# Shaping a minibinder against a four-helix bundle

A glutamate sits on one helical face of the target, its negative charge flanked by leucines and aromatic rings. The target is a four-helix bundle protein from Bacteroidota, possibly just one domain of it, and the binder is a 93-residue minibinder.

Target: MLDRPYTELLVWQRSRALVALMYDLTRAFPREELLGLTNQMRRAAVSVPSNIAEGCGRQHARDTIQFLFVARGSLFELETQCYLAADQ

Starting binder: NKKIRAAIILIEFFQVLVSAELSGDEEGAEFIADAMKDALKKGPGGDAESIKKKLKKLAKKSSSLSRYIESAIDFLSDEETREELKEAVKFLF

In silico complex, binder last:
């Protein structure tokens, strides 16, 4: 992780697919959700690869770990939002 | 709502990937990523039972990962869940 381009990391590559899936999923949401749930889910999804990439740019392992914790938090947020979307 | 359910399962797999990376278990993280890729192929992979055995061993090594790994095992055991995820992922590949 620390010595390789972040684009070679499987976790980062898979997170791109997650973002694309979330955009496809939320594209079917009602227009009145555009600034609400749709926007929140897309932001949470984008945060995952963004924080993985930012962690790879740090020199100290403890900084990398903090960005990975943020990425995991975004995944919890996104999962919660998926449950809320299913309730509708 | 099959697409949303598939998305939740994919997100849970991602949580396992990130948690394995946080634990410093790069071999575990790569195995889980490969298990996700195999699970997304049409039909079960030839090594589905081998994958389940490795996931169970990983779950015994880390209590923090065990709940996430159990979700991955349930995914591999449930053909309806795999089909729902394949439908959602078709738009990605």
């Amino acid at each position: 992780m620390l010595d390789r381009p972040y684009t070679e990391l499987l976790v980062w590559q898979r997170s791109r697919a997650l973002v694309a899936l979330m955009y496809d999923l939320t594209r079917a949401f009602p227009r009145e959700e555009l600034l609400g749930l749709t926007n929140q889910m897309r932001r949470a999804a984008v945060s995952v690869p963004s924080n993985i990439a930012e962690g790879c740019g740090r020199q100290h392992a403890r900084d990398t770990i903090q960005f990975l914790f943020v990425a995991r938090g975004s995944l919890f947020e996104l999962e919660t939002q998926c449950y809320l979307a299913a309730d509708q | 709502n099959k697409k949303i359910r598939a998305a939740i399962i994919l997100i849970e797999f991602f949580q396992v990937l990130v948690s394995a990376e946080l634990s410093g278990d790069e071999e575990g993280a790569e195995f889980i990523a490969d298990a996700m890729k195999d699970a997304l192929k049409k039909g079960p992979g030839g090594d589905a039972e081998s994958i389940k055995k490795k996931l169970k061993k990983l779950a015994k090594k880390s209590s923090s990962l065990s709940r996430y790994i159990e979700s991955a095992i349930d995914f591999l055991s449930d053909e309806e869940t795999r089909e729902e995820l394949k439908e959602a992922v078709k738009f990605l590949f």

Every structure and effect described here comes from computer prediction, not experiment.

That glutamate is the target's Glu79. The binder's first helix runs past it, laying Ile4, Ile8, Ile11, Phe14 and Leu22 against a largely nonpolar surface. Each mutant is built on the current lead, initially the starting binder, and compared with it.

## I8M/I11Y/Q15Y

Could I8M/I11Y/Q15Y give the binder a tighter hold on the target?

Result: No, a looser hold is predicted. In the lead, Ile8 touches the target's Cys82 and Tyr83, Ile11 meets Leu75, Leu78 and Glu79, and Gln15 hydrogen-bonds to Glu79. The mutant has no reliable placement. The tyrosines may crowd the interface, but no mutation can be singled out.

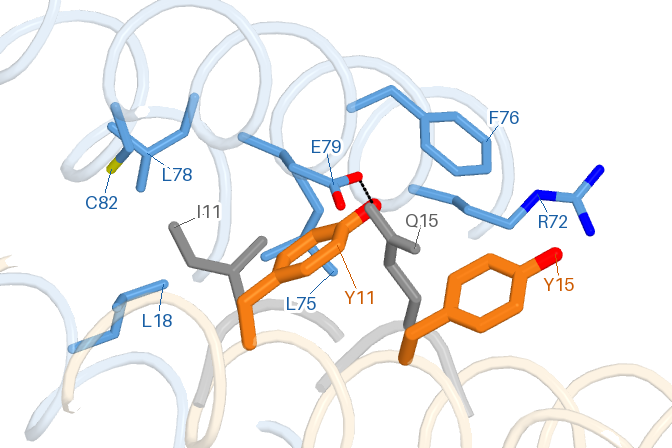
I11Y and Q15Y near the target's Leu75, Phe76 and Glu79, with old side chains gray, new ones orange and target residues blue. Each close-up shows one of several predicted models, with close polar atoms joined by dashes; the discussion ignores those that don't recur across predictions.

## K3V/I11K/Y68W

Would K3V/I11K/Y68W make the binder better?

Result: Probably not; it looks worse, and its docking is uncertain. The binder's Lys3 and Tyr68 only graze the target, whereas Ile11 nestles against its leucines. Burying a charge there is a plausible cost.

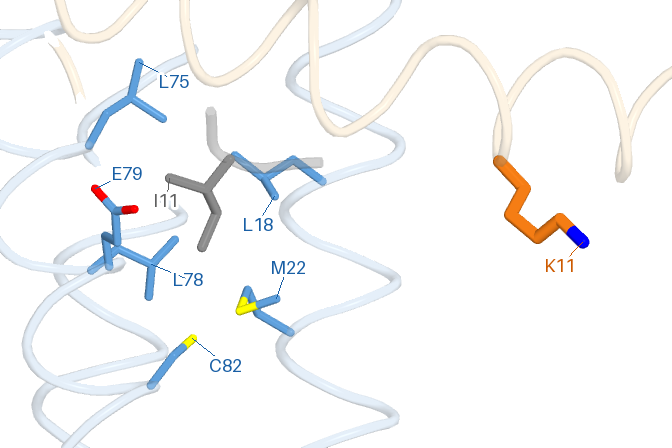
I11K, laid onto the earlier design's pose, near the target's Leu75, Leu78 and Glu79.

## L22I

What is your best estimate: does L22I strengthen, weaken or preserve binding?

Result: Strengthens, by this estimate. This first-helix position loses the target's Ile65 but keeps Leu68, Phe69 and Arg72. The binder's Val18 also reaches Leu68, and its Phe93 reaches Arg14, so the shifted branch may let the helix settle better. This becomes the current lead.

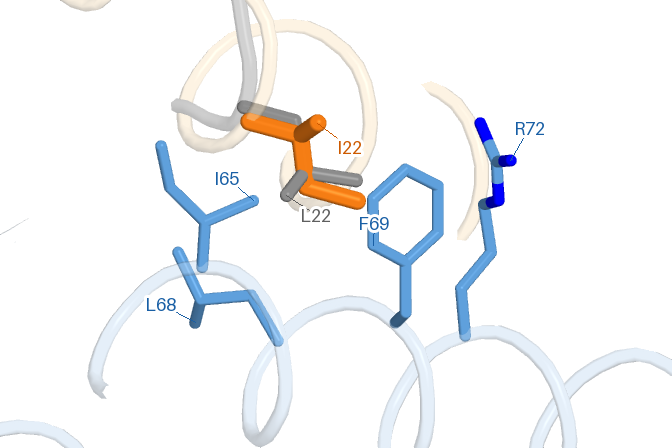
L22I beside the target's Ile65, Leu68, Phe69 and Arg72.

## L92V

Could L92V tighten the binder's grip?

Result: No, the predicted grip stays similar. In the binder's fifth helix, either side chain rests on the target's Ala17, so leucine's extra length seems dispensable. The lead stands.

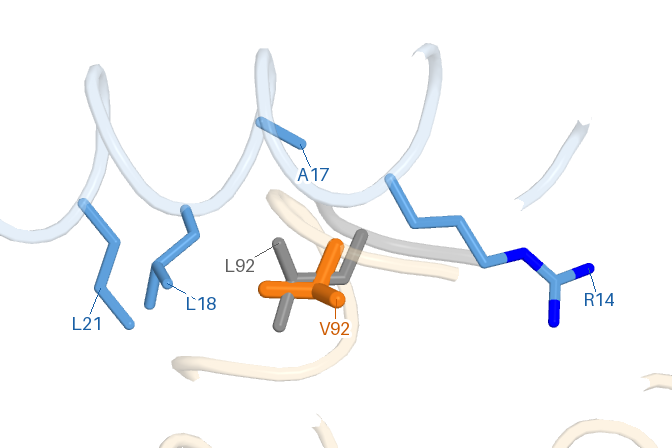
L92V near the target's Arg14, Ala17 and Leu21.

## K3I/I22W/E26W

Would K3I/I22W/E26W improve the binder?

Result: Probably not; it looks far worse, with no dependable pose. The binder's Lys3 and Glu26 are peripheral, but Ile22 fits against the target's Leu68, Phe69 and Arg72. Tryptophan may be too large there, though it is not tested alone.

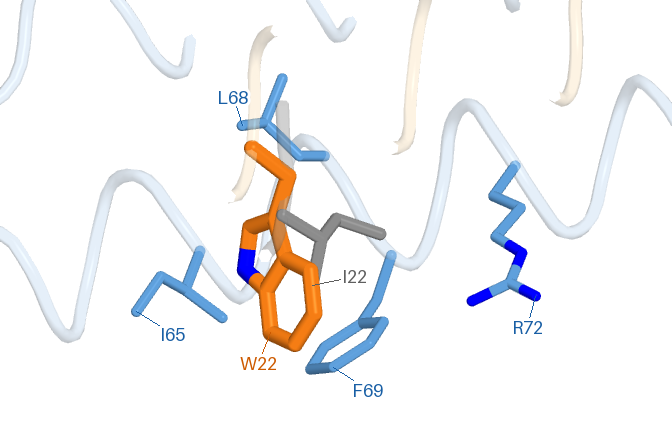
I22W beside the target's Leu68, Phe69 and Arg72.

## F91Y

Do you expect F91Y to strengthen, weaken or preserve binding?

Result: Preserves it, by this estimate. In the fifth helix, Phe91 leans on the target's Leu21, while tyrosine merely brushes Ala17. The contacts do not explain why that loss costs so little. Phenylalanine stays.

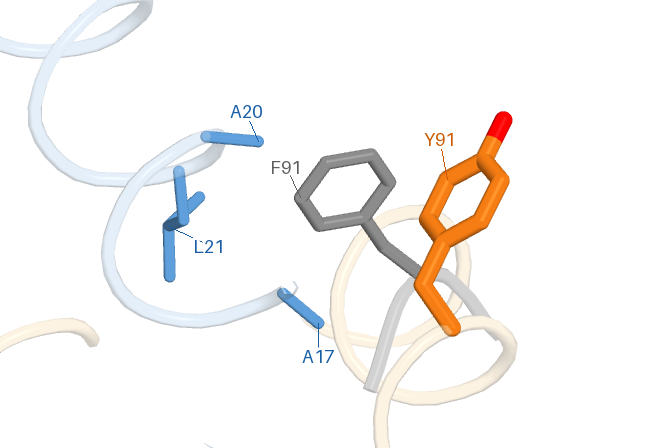
F91Y near the target's Ala17, Ala20 and Leu21.

## E12K/L92V

Could E12K/L92V give a tighter hold?

Result: Yes, a tighter hold is predicted. The binder's Glu12 puts a negative charge beside the target's Glu79; lysine forms a salt bridge instead. Val92 adds contact with the target's Arg14, and the binder's Tyr68 hydrogen-bonds to Arg72. Since L92V alone changes little, the charge reversal is the likely cause. Both mutations carry forward.

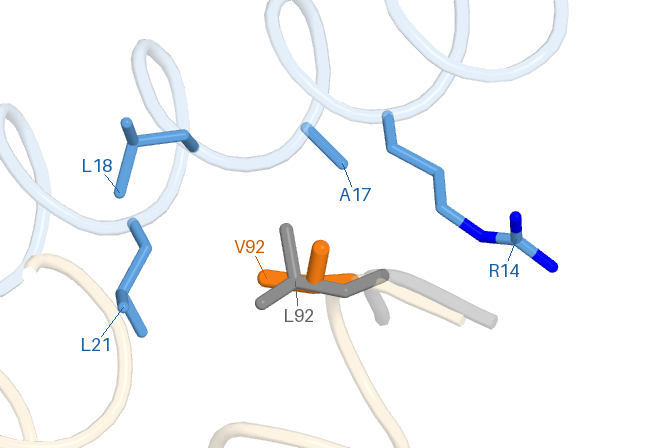
L92V near the target's Arg14, Ala17 and Leu18.

## L17M/A29V/G45K

Would L17M/A29V/G45K make a better binder?

Result: Probably, yes. None of the original residues touches the target steadily. Now Val29, in the second helix, meets the target's Leu10, Met17 grazes Val11, and Lys45 stays clear. Added nonpolar contact may help, though the credit cannot be divided. All three enter the lead.

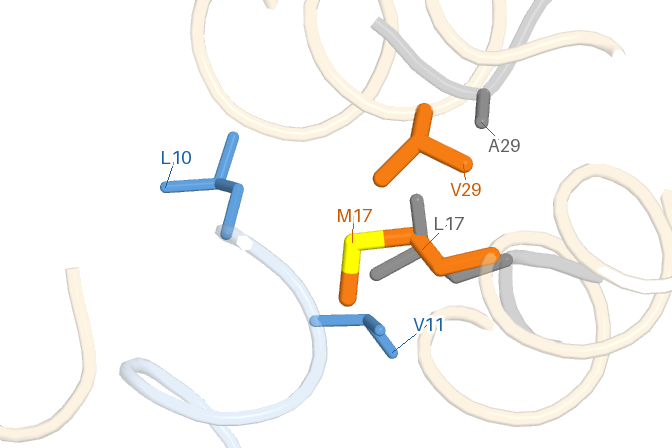
L17M and A29V beside the target's Leu10 and Val11.

## I11L/Q15Y/E21D

By your estimate, does I11L/Q15Y/E21D strengthen, weaken or preserve binding?

Result: Weakens, the prediction says. Leu11 trades the target's Leu75 for Leu18. Tyr15 lies against Arg72 and Phe76, giving up glutamine's hydrogen bonds to Glu79 and the Leu75 backbone. The shorter Asp21 hardly reaches Val11 and Leu68, and the binder's Tyr68 loses Arg72. Any of these losses could matter.

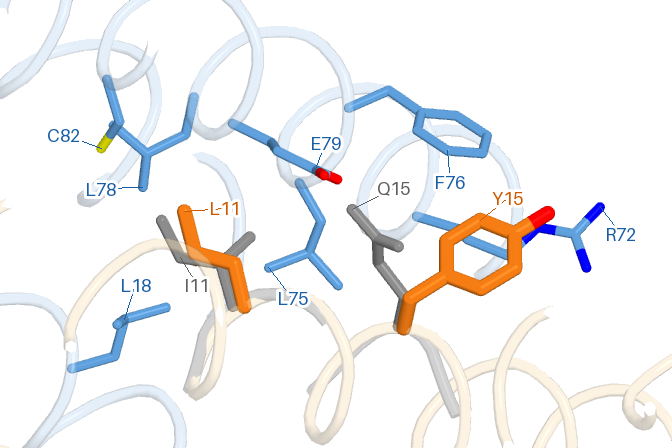
I11L and Q15Y among the target's Leu18, Arg72, Leu75, Phe76 and Glu79.

## K12L

Could K12L make the binder hold on more tightly?

Result: No, the modelled hold is looser. Leucine scarcely touches the target's Glu79 and cannot form lysine's salt bridge. Hydrogen bonds from the binder's Tyr68 to Arg72 and from its Val92 backbone to Arg14 also vanish. This supports a positive charge at position 12, and Lys12 stays.

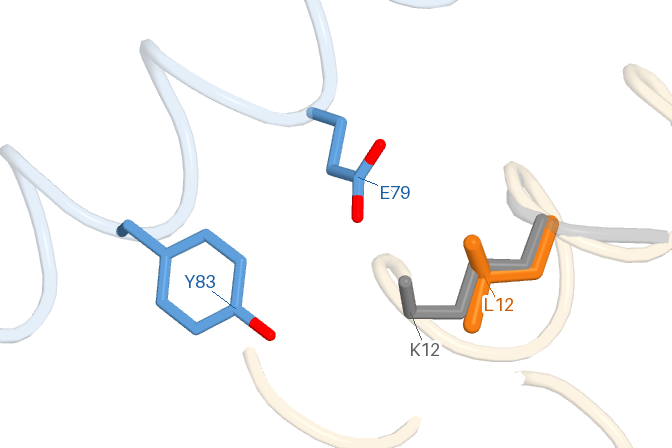
K12L near the target's Glu79 and Tyr83.

## Q15K

Would Q15K be an improvement?

Result: Probably not; it looks unchanged. Lysine keeps glutamine's contact with the target's Leu75 and Phe76, and replaces its hydrogen bonds with a salt bridge to Glu79. With the binder's Lys12 already paired there, another charge may add little. Gln15 remains.

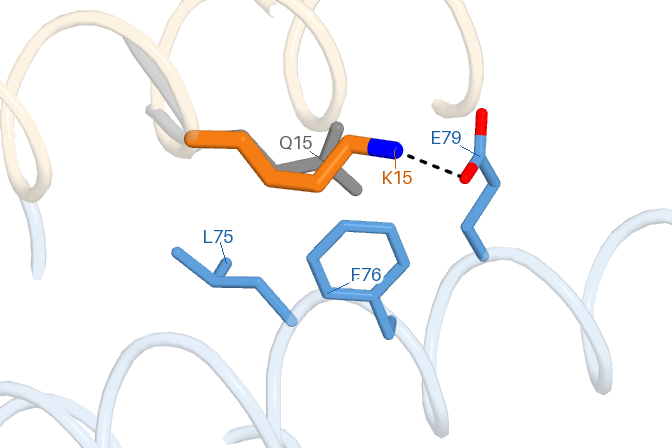
Q15K beside the target's Leu75, Phe76 and Glu79.

## Q15K/F91L/V92L

Should we expect Q15K/F91L/V92L to strengthen, weaken or preserve binding?

Result: Weakens, by this estimate. Lys15 again pairs with the target's Glu79. Leu91 loses Ala20, while Leu92 loses Leu21 and the backbone hydrogen bond to Arg14. Because Q15K alone is neutral, suspicion falls on the fifth-helix pair.

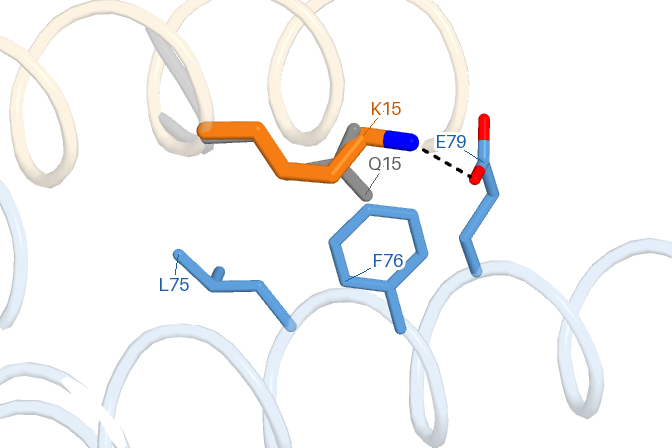
Q15K with the target's Leu75, Phe76 and Glu79.

## L10V/I11T/A48V

Could L10V/I11T/A48V secure a firmer hold?

Result: Yes, the computed hold is firmer. Val10 settles against the target's Leu21, which leucine only skimmed, and the binder's Ala88 joins it. The smaller Thr11 keeps Leu75 and Glu79 but loses steady contact with Leu78; position 48 stays off the interface. Smaller side chains may allow a closer approach, though none is isolated. This is the new lead.

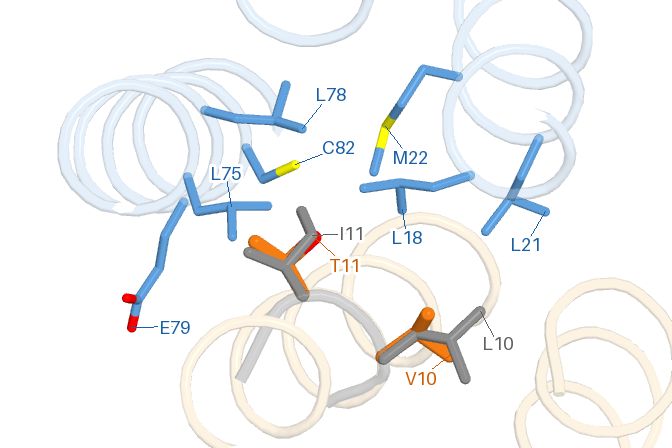
L10V and I11T near the target's Leu21, Leu75, Leu78 and Glu79.

## V29L/F75M/F93Y

Would V29L/F75M/F93Y serve the binder better?

Result: Probably not; it looks worse. Leu29 slips from valine's close contact with the target's Leu10, and Met75, like phenylalanine, just grazes Tyr83. The terminal Tyr93 gains a backbone hydrogen bond to the target's Arg14 as Val92 loses its own. The binder's Lys37 also nears that like-charged arginine, and its Glu26 loses a salt bridge to Arg4. These costs may outweigh the gain.

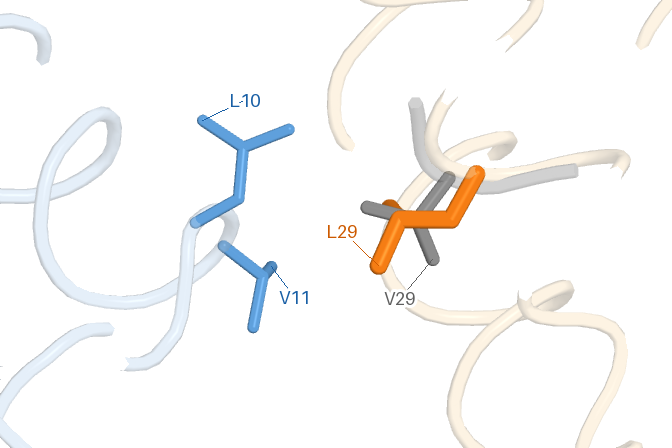
V29L beside the target's Leu10 and Val11.

## E21D

What is your estimate for E21D: stronger, weaker or preserved binding?

Result: Preserved, by this estimate. The shorter acid keeps the target's Leu68 and lets go of Val11, a contact that seems to matter little. Glu21 stays.

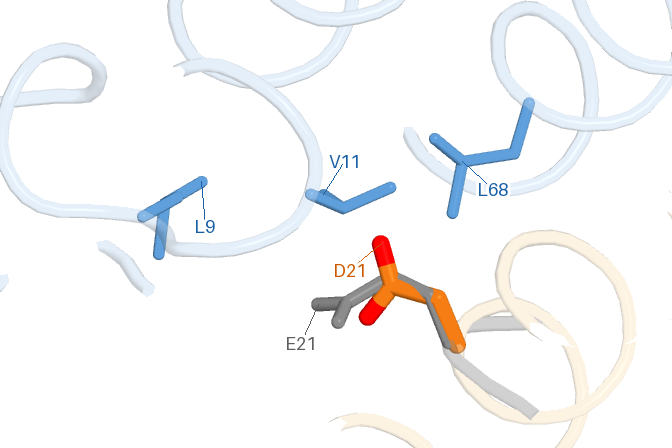
E21D near the target's Leu9, Val11 and Leu68.

## Q15I/A33S/D47A

Could Q15I/A33S/D47A give the binder a tighter hold?

Result: Yes, a far tighter hold is predicted. Ile15 gives up glutamine's hydrogen bonds but keeps the target's Leu75 and Phe76 and adds Arg72. Ser33 sits closer to Leu10 than alanine does, and position 47 remains out of contact. The binder's Phe75 now presses on Tyr83. A compact nonpolar residue plausibly suits position 15, but the gain belongs to the trio, and all three are kept.

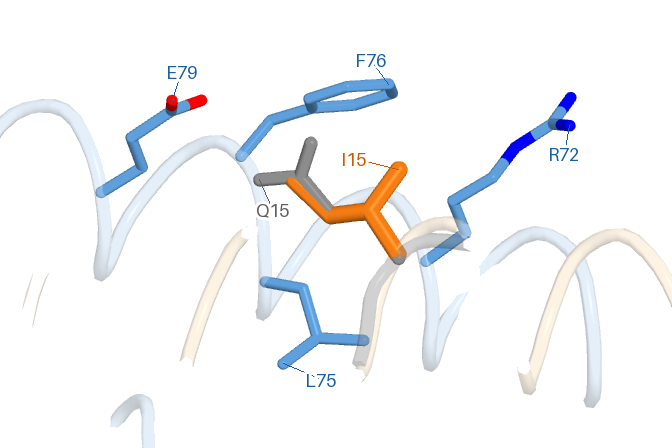
Q15I among the target's Arg72, Leu75, Phe76 and Glu79.

## The final design

This last mutant is the best overall, predicted to bind far better than the start, with a confidently modelled interface.

Final binder: NKKIRAAIIVTKFFIVMVSAEISGDEEGVEFISDAMKDALKKGPKGAVESIKKKLKKLAKKSSSLSRYIESAIDFLSDEETREELKEAVKFVF

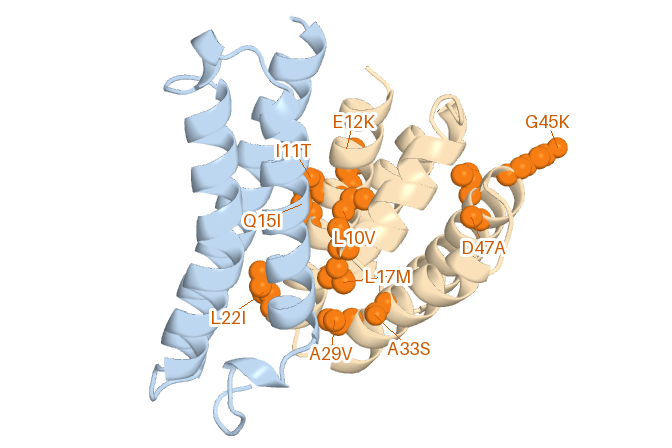
The whole final complex, with the target pale blue, the binder pale orange and side chains that differ from the start as orange spheres.

## What this target wants

The predictions favor a mostly nonpolar first helix. The binder's Ile4 and Ile8 cover the region around the target's Cys82, Phe14 and Val18 meet Leu75, and Ile22 fits against Leu68 and Phe69. The best design has compact, branched residues at 10, 11 and 15, though each arrives alongside other mutations.

The clearest polar preference is a positive charge at binder position 12, facing the target's Glu79; both glutamate and leucine appear to do worse. The binder's Ser19 and Tyr68 hydrogen-bond to Arg72. At the margins, its Val29 and Ser33 cover the target's Leu10, while Phe91 and Val92 rest on Leu21.

The predictions discourage bulky aromatics at 11, 15 and 22, lysine at 11, and paired leucines at 91 and 92. Those cautions all come from combined mutations, so they are less certain than the preferences for Ile22 and Lys12.